Scientist: How does a nanobody grip a surface where oily side chains lie beside charged ones, covering the first without stranding the second? The target is a thioredoxin-like fold domain-containing protein from Sphingobacterium.

Target sequence: MVFSESLPRKGEIMLVFYDPGCSHCQELAQEISTNLNKFTDTSIYFICMQDKAHIKGFINMFGKSLSGQPNVSFWRDPGTEFFEKFLPDNYPATYFYDAASRTLIRSLQGESTISAMF

Starting nanobody: EVQLVESGGGLVQPGGSLRLSCAASGGTFSGRSIGWFRQAPGKEREFVAAIMWSSGSTAYADSVKGRFTISADNSKNTAYLQMNSLKPEDTAVYYCAKSTLGVVLDWGQGTLVTVSS

Predicted complex (target, then binder):
Amino acid sequence: MVFSESLPRKGEIMLVFYDPGCSHCQELAQEISTNLNKFTDTSIYFICMQDKAHIKGFINMFGKSLSGQPNVSFWRDPGTEFFEKFLPDNYPATYFYDAASRTLIRSLQGESTISAMF
Amino acid sequence: EVQLVESGGGLVQPGGSLRLSCAASGGTFSGRSIGWFRQAPGKEREFVAAIMWSSGSTAYADSVKGRFTISADNSKNTAYLQMNSLKPEDTAVYYCAKSTLGVVLDWGQGTLVTVSS
Repeated sequence: MVFSESLPRKGEIMLVFYDPGCSHCQELAQEISTNLNKFTDTSIYFICMQDKAHIKGFINMFGKSLSGQPNVSFWRDPGTEFFEKFLPDNYPATYFYDAASRTLIRSLQGESTISAMF
Repeated sequence: EVQLVESGGGLVQPGGSLRLSCAASGGTFSGRSIGWFRQAPGKEREFVAAIMWSSGSTAYADSVKGRFTISADNSKNTAYLQMNSLKPEDTAVYYCAKSTLGVVLDWGQGTLVTVSS
């Protein structure tokens, strides 16, 4: 699932595995919201195991400006696929890929600021 | 370098229980996620359960929900898989795993669980 055919082939791919109740996840969403100019060449995917109602609540409270951006998507993992493939160590778990090669550039665990990402 | 050693496997009758252990050496589980996977003869390795140590968040394969419980003990630097109501289809080599470099899963050597009458 990490690399579906629908994922872009240009720029960077940023996967953010998060939990709606996690304060660091909420902070990261707000940090990205106020720094969108740094992500113009990045396709951002917020991935959550919780149901659609929890995801909608997270967007409304912490990510409203993100849901209007063409390069930002909110996906649901209804099973355990992300844990099976990544064993993420902390929320949020963030992974950056080169979109053309689909290779991992860097990953961060538990980081709620964008300054650690550049 | 953290190394993982599984133990606690054995022969058990259907309906019985076992507790598997995954001990870390050369480091600590603090700040890590630990997963349990299993591989039955002739089958692909499959996910069983995981725990995110930092948050206590857990995930379980549907086939084991309600029967298996993953837990962690910081004082012993050990993760556990409590397996209850065991069935013959639970027979497999059980491996614990962690992520290394954020992307590569590192495996222990495995411990055999046989559920048979």

Colleague: All structures and outcomes here are computed, and none has been checked by experiment. Numbering runs sequentially along each chain, with no antibody scheme. The binder's CDR2 and framework cover target Phe83, CDR1 meets Asp89, and CDR3 reaches Leu87 and Leu104.

Scientist: Each step edits the baseline, the best design so far. Should R32T with S57H and A97T be considered a gain-of-binding variant?

Colleague: No, predicted binding falls sharply, and no reliable pose emerges. Threonine cannot replace the salt bridge from CDR1's Arg32 to target Asp89. Binder Ser57 and Ala97 only grazed the target, but any of these edits could contribute.

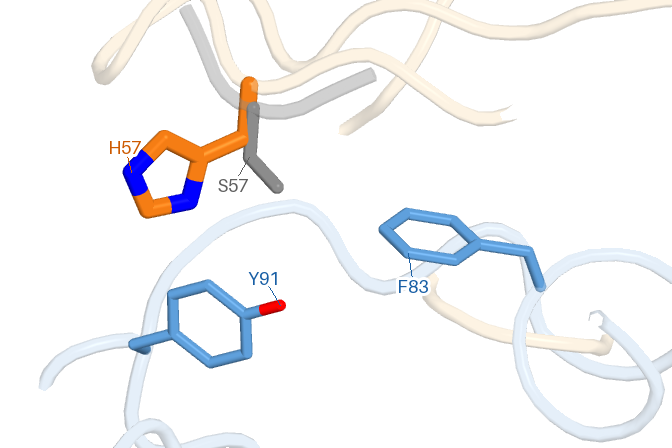
S57H near target Phe83 and Tyr91, overlaid on the earlier pose, with the old side chain gray, the new orange and target residues blue. Throughout, dashed lines are the polar contacts of just the one model drawn; the text follows the consensus of the predictions, so the two can differ.

Scientist: Rank G31K with R32H, both in CDR1, against the baseline.

Colleague: The baseline is predicted to bind more strongly. Lys31 merely brushes target Asp89, as glycine did, and the shorter, mostly neutral His32 loses the salt bridge. The pose shifts, and new contacts elsewhere apparently do not compensate.

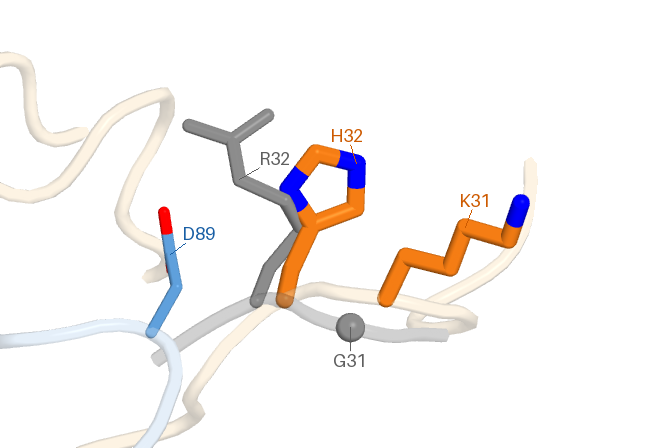
R32H and G31K beside target Asp89.

Scientist: What does L105F in CDR3 do to target engagement?

Colleague: It probably strengthens it. Leucine rested against target Leu87 alone, while phenylalanine also covers Lys85 and Phe86. The broad ring plausibly buries more nonpolar surface. This becomes the baseline.

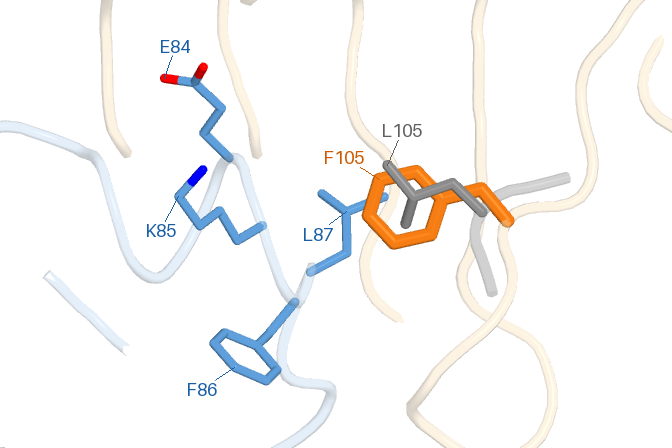
L105F with target Glu84, Lys85, Phe86 and Leu87.

Scientist: Would K98V in CDR3 be a gain or a loss?

Colleague: A large predicted loss, with no dependable pose. Binder Lys98 hardly touched target Leu87, so the contacts do not explain it. Perhaps the lysine supports the loop's shape.

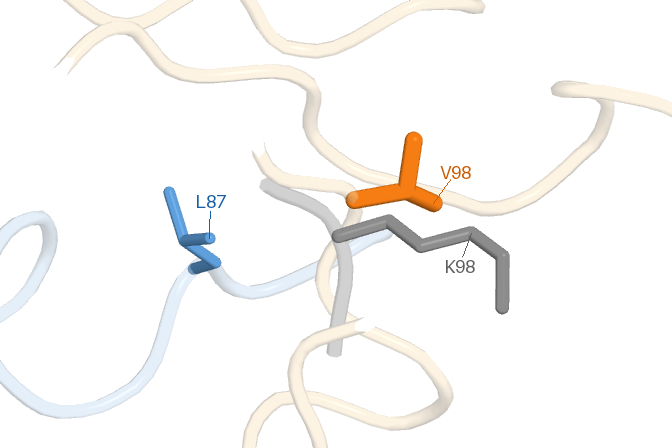
K98V near target Leu87, overlaid on the earlier pose.

Scientist: Does M52I in CDR2 retain less affinity than the baseline?

Colleague: Yes, less is predicted. Met52 lay against target Phe83, Pro88, Asp89, Asn90 and Tyr91, and isoleucine keeps only the aromatics. A short, branched chain seems unable to follow this loop as flexible methionine does.

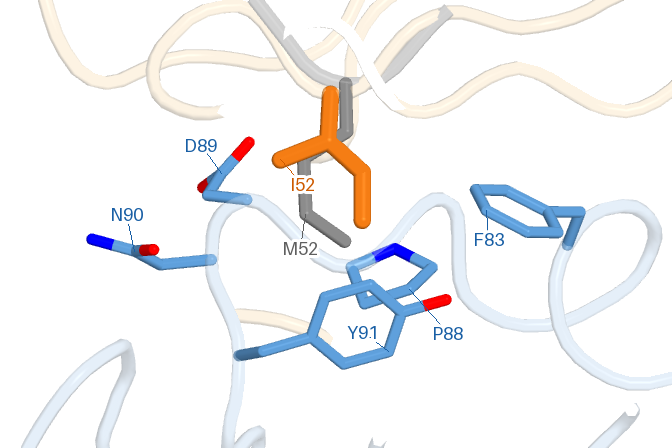
M52I with target Phe83, Pro88, Asp89, Asn90 and Tyr91.

Scientist: Does R32G with S54T gain binding?

Colleague: No, the predicted loss is large. Gly32 gives up the salt bridge to target Asp89. In CDR2, Thr54 keeps serine's hydrogen bond to target Asn90 but loses the one to Asp89's backbone, and the pose moves. Both edits loosen the hold on Asp89, so neither takes sole blame.

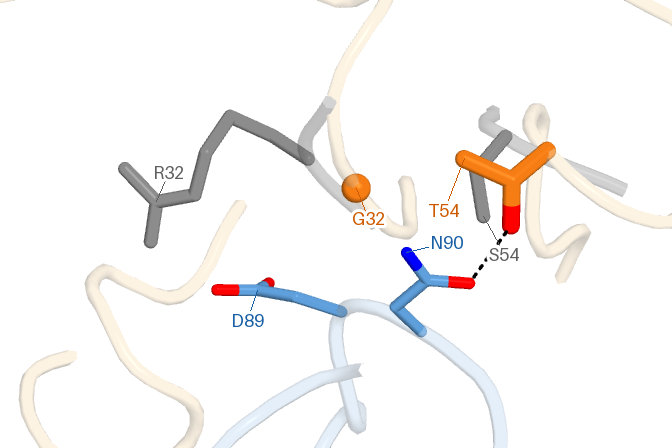
S54T and R32G beside target Asp89 and Asn90.

Scientist: Which binds more strongly, the baseline or I34S with S54V and S99D?

Colleague: The baseline, by a wide predicted margin; the variant has no convincing pose. Val54 lacks the hydroxyl that bonded to target Asp89 and Asn90. Binder Ile34 and Ser99 only skimmed target Leu87, and a charge at 99 may sit poorly there. The effects cannot be separated.

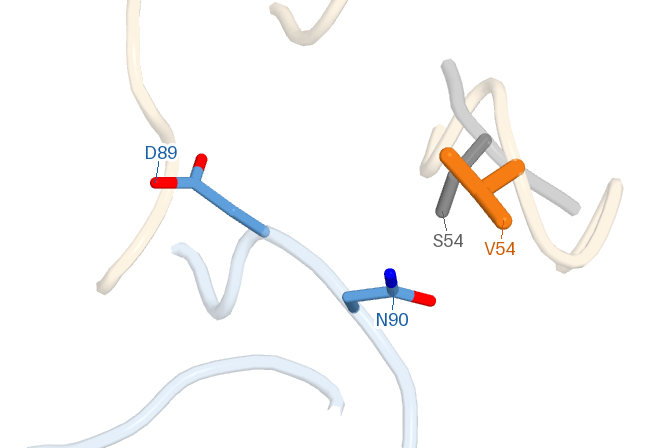
S54V near target Asp89 and Asn90, overlaid on the earlier pose.

Scientist: Predict the consequence of A59Y with S99W.

Colleague: Probably weaker engagement. In CDR2, Ala59 sat against target Thr80 and Phe83, whereas tyrosine reaches Asp19, Met49 and Tyr91. Trp99 in CDR3 gains packing on target Phe83 and Leu87. But the pose shifts, and binder Ser33 loses its hydrogen bonds to target Pro88 and Asp89. The added bulk seems to displace useful contacts.

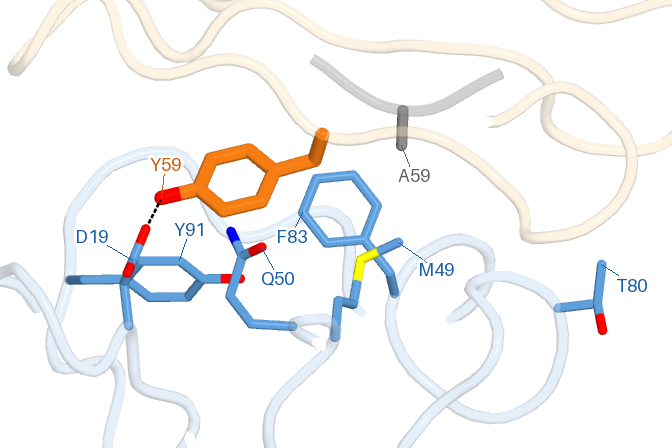
A59Y among target Asp19, Met49, Gln50, Thr80, Phe83 and Tyr91.

Scientist: Would G31L with A59S and S99T be a gain or a loss?

Colleague: A heavy predicted loss, leaving the pose uncertain. Ser59 puts a hydroxyl where alanine met target Thr80 and Phe83, which may be costly to bury. Binder positions 31 and 99 made only glancing contact, and the cause remains unresolved.

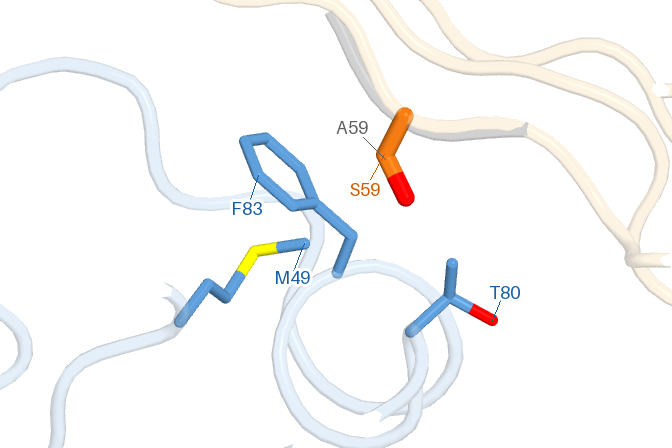
A59S near target Met49, Thr80 and Phe83, overlaid on the earlier pose.

Scientist: Does L101R with V103M, both in CDR3, retain less affinity?

Colleague: No, it is predicted to hold more. In the baseline, both positions barely reach target Leu104. Arg101 now lies against it and hydrogen-bonds to its backbone, while Met103 extends to target Phe3, Lys85 and Phe86. Longer side chains appear to close a gap, and both carry forward.

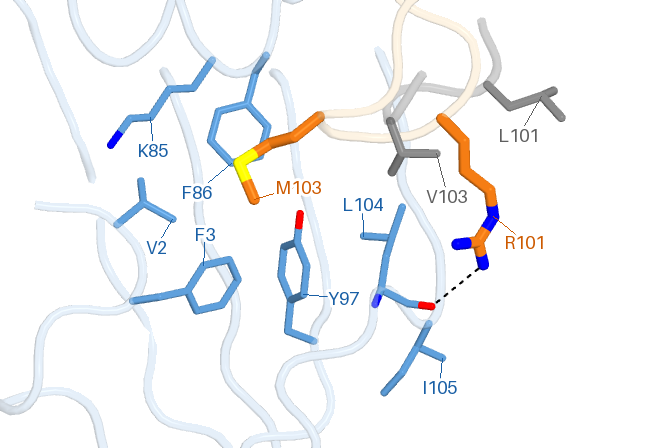
V103M and L101R with target Val2, Phe3, Lys85, Phe86, Tyr97, Leu104 and Ile105.

Scientist: Is G31L with I34A and W53V a gain-of-binding variant?

Colleague: Yes, it gains predicted binding and becomes the baseline. Leu31 and Val53 make no lasting target contact, and Ala34 only brushes target Leu87, so direct contacts do not explain it. Binder Ser33 trades its earlier hydrogen bonds for ones to target Asp89 and Leu87's backbone, which may reflect CDR1 settling differently.

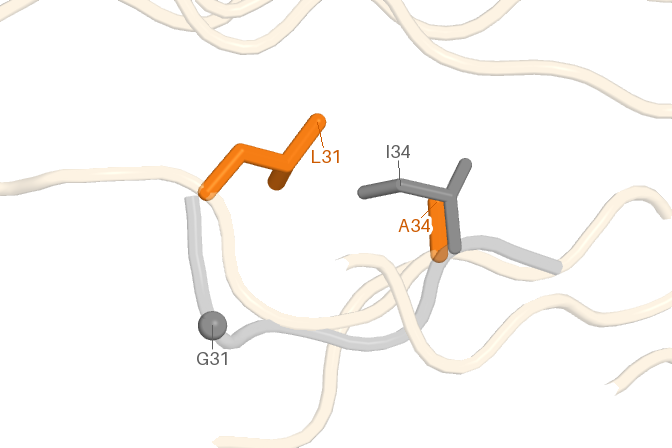
I34A and G31L, with no target residue close enough to be drawn.

Scientist: Rank G102I with M103Y, in CDR3, against the baseline.

Colleague: The baseline appears stronger in the prediction. Tyr103 loses methionine's packing on target Val2, Phe3, Lys85 and Phe86. Gly102 lay lightly against several target residues, but isoleucine grazes only Leu104. Binder Arg32 also loses its salt bridge. Either bulky replacement might unseat the loop.

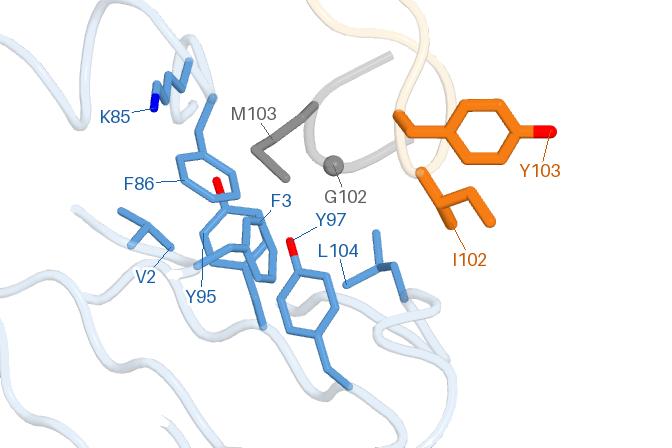
M103Y and G102I with target Val2, Phe3, Lys85, Phe86, Tyr95, Tyr97 and Leu104.

Scientist: What follows for engagement from G35L with G102A and F105N?

Colleague: Probably much weaker engagement, with no trustworthy pose. Small, polar Asn105 replaces the ring covering target Lys85, Phe86 and Leu87. Both binder glycines lay close to the target, so added side chains could also crowd the interface.

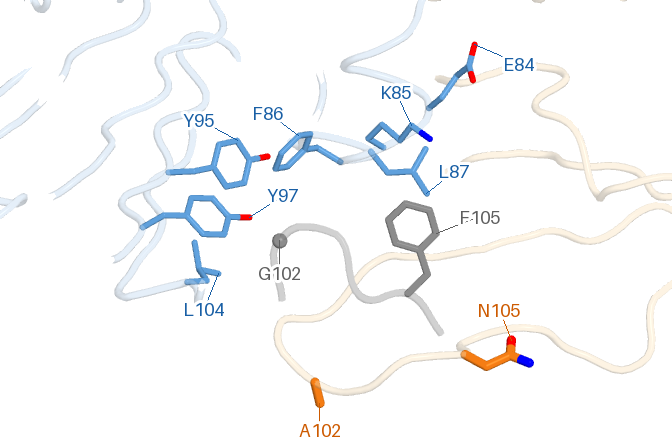
F105N and G102A, overlaid on the earlier pose, near target Glu84 through Leu87, Tyr95, Tyr97 and Leu104.

Scientist: Is M103V alone a gain or a loss?

Colleague: A large predicted loss. Valine meets target Leu104 but abandons Val2, Phe3, Lys85 and Phe86, and binder Arg101 stops packing against Leu104. This isolates Met103's contribution, which likely comes from flexible reach.

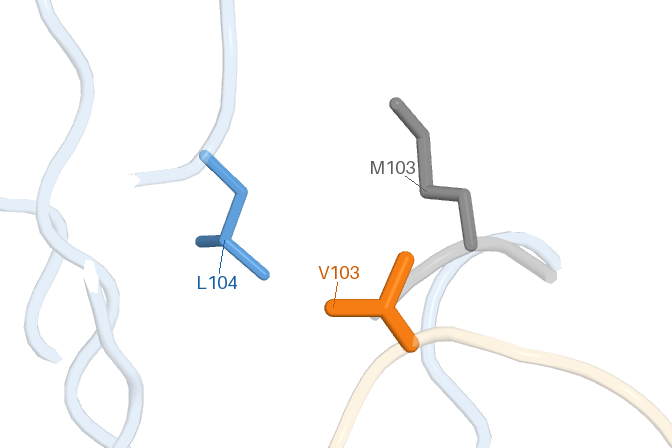
M103V beside target Leu104, with the old binder overlaid on the new pose.

Scientist: Does F105V retain less affinity?

Colleague: Yes, far less is predicted. Valine makes no steady contact where the ring covered target Lys85, Phe86 and Leu87. Binder Phe37, Arg101 and Met103 lose packing too, suggesting that the ring steadies its neighbors.

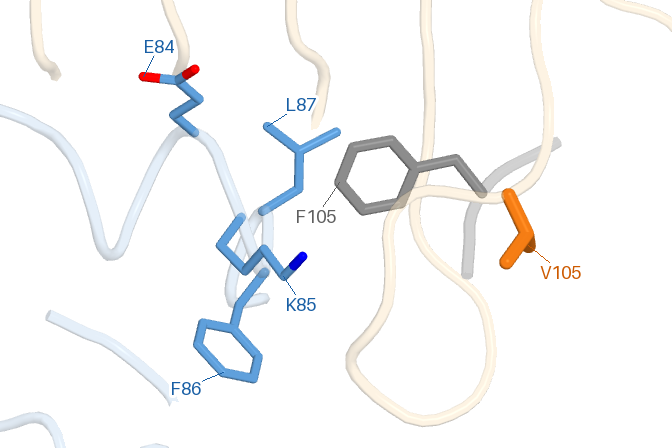
F105V with target Glu84, Lys85, Phe86 and Leu87.

Scientist: Does S57N with A97S gain binding?

Colleague: No, predicted binding drops steeply, and the pose is unreliable. CDR2's Ser57 scarcely touched target Tyr91, and Ala97, at the base of CDR3, scarcely touched Leu87. Such faint contacts do not explain the drop.

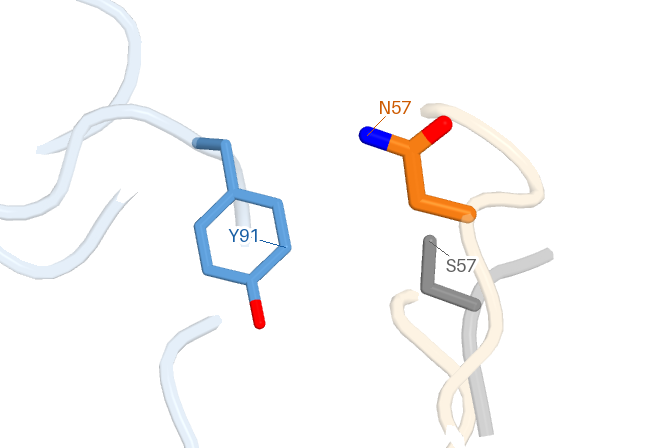
S57N near target Tyr91.

Scientist: How does F105L rank against the baseline?

Colleague: The baseline is predicted to bind far more strongly. Leu105 keeps target Leu87 but releases Lys85 and Phe86, and binder Arg32 loses its salt bridge. As with valine, being nonpolar seems insufficient without the ring's breadth.

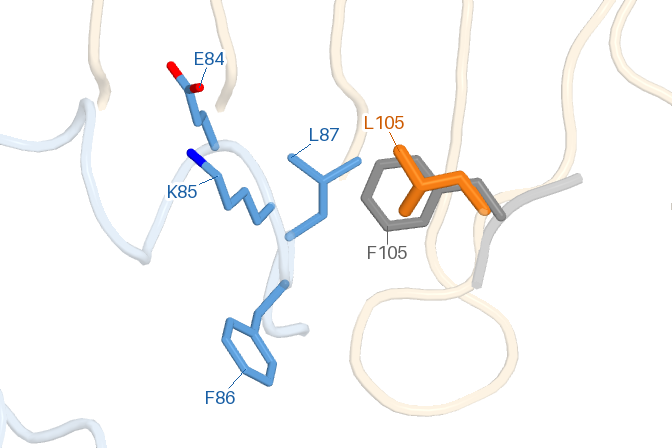
F105L with target Glu84, Lys85, Phe86 and Leu87.

Scientist: Which design is best overall?

Colleague: The one carrying G31L, I34A, W53V, L101R, V103M and L105F. It is predicted to bind far better than the start, with a confidently modelled interface.

Final nanobody: EVQLVESGGGLVQPGGSLRLSCAASGGTFSLRSAGWFRQAPGKEREFVAAIMVSSGSTAYADSVKGRFTISADNSKNTAYLQMNSLKPEDTAVYYCAKSTRGMVFDWGQGTLVTVSS

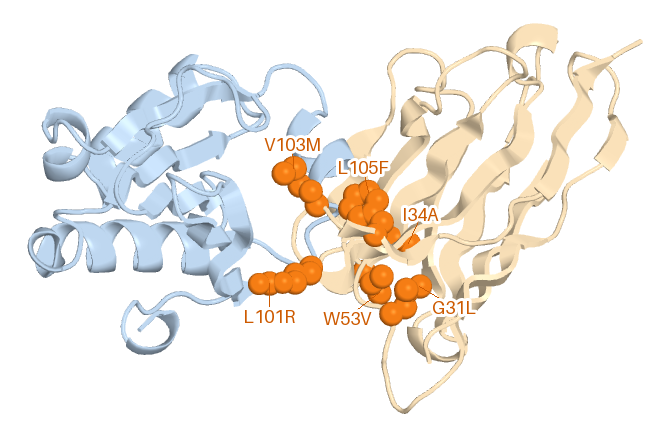
The final complex, with the target pale blue, the binder pale orange and side chains differing from the start as orange spheres.

Scientist: So what does this target want from a binder?

Colleague: The predictions favor a broad aromatic at binder position 105, over target Lys85 through Leu87, and flexible methionines at 103, reaching target Phe3 and Phe86, and at 52, along Phe83 and Pro88 through Tyr91. Single edits support each choice.

With less isolated evidence, they favor binder Arg32 and Ser33 for charge pairing and hydrogen bonding with target Asp89, a small hydroxyl at 54, and Arg101 against target Leu104. Framework Phe37 and Phe47 add packing, and small Ala59 fits beside target Phe83.

They disfavor shorter, branched side chains at binder 52, 103 and 105, and valine in place of Lys98. Changes at 57, 97, 99 and 102 also fared poorly, though only in combinations.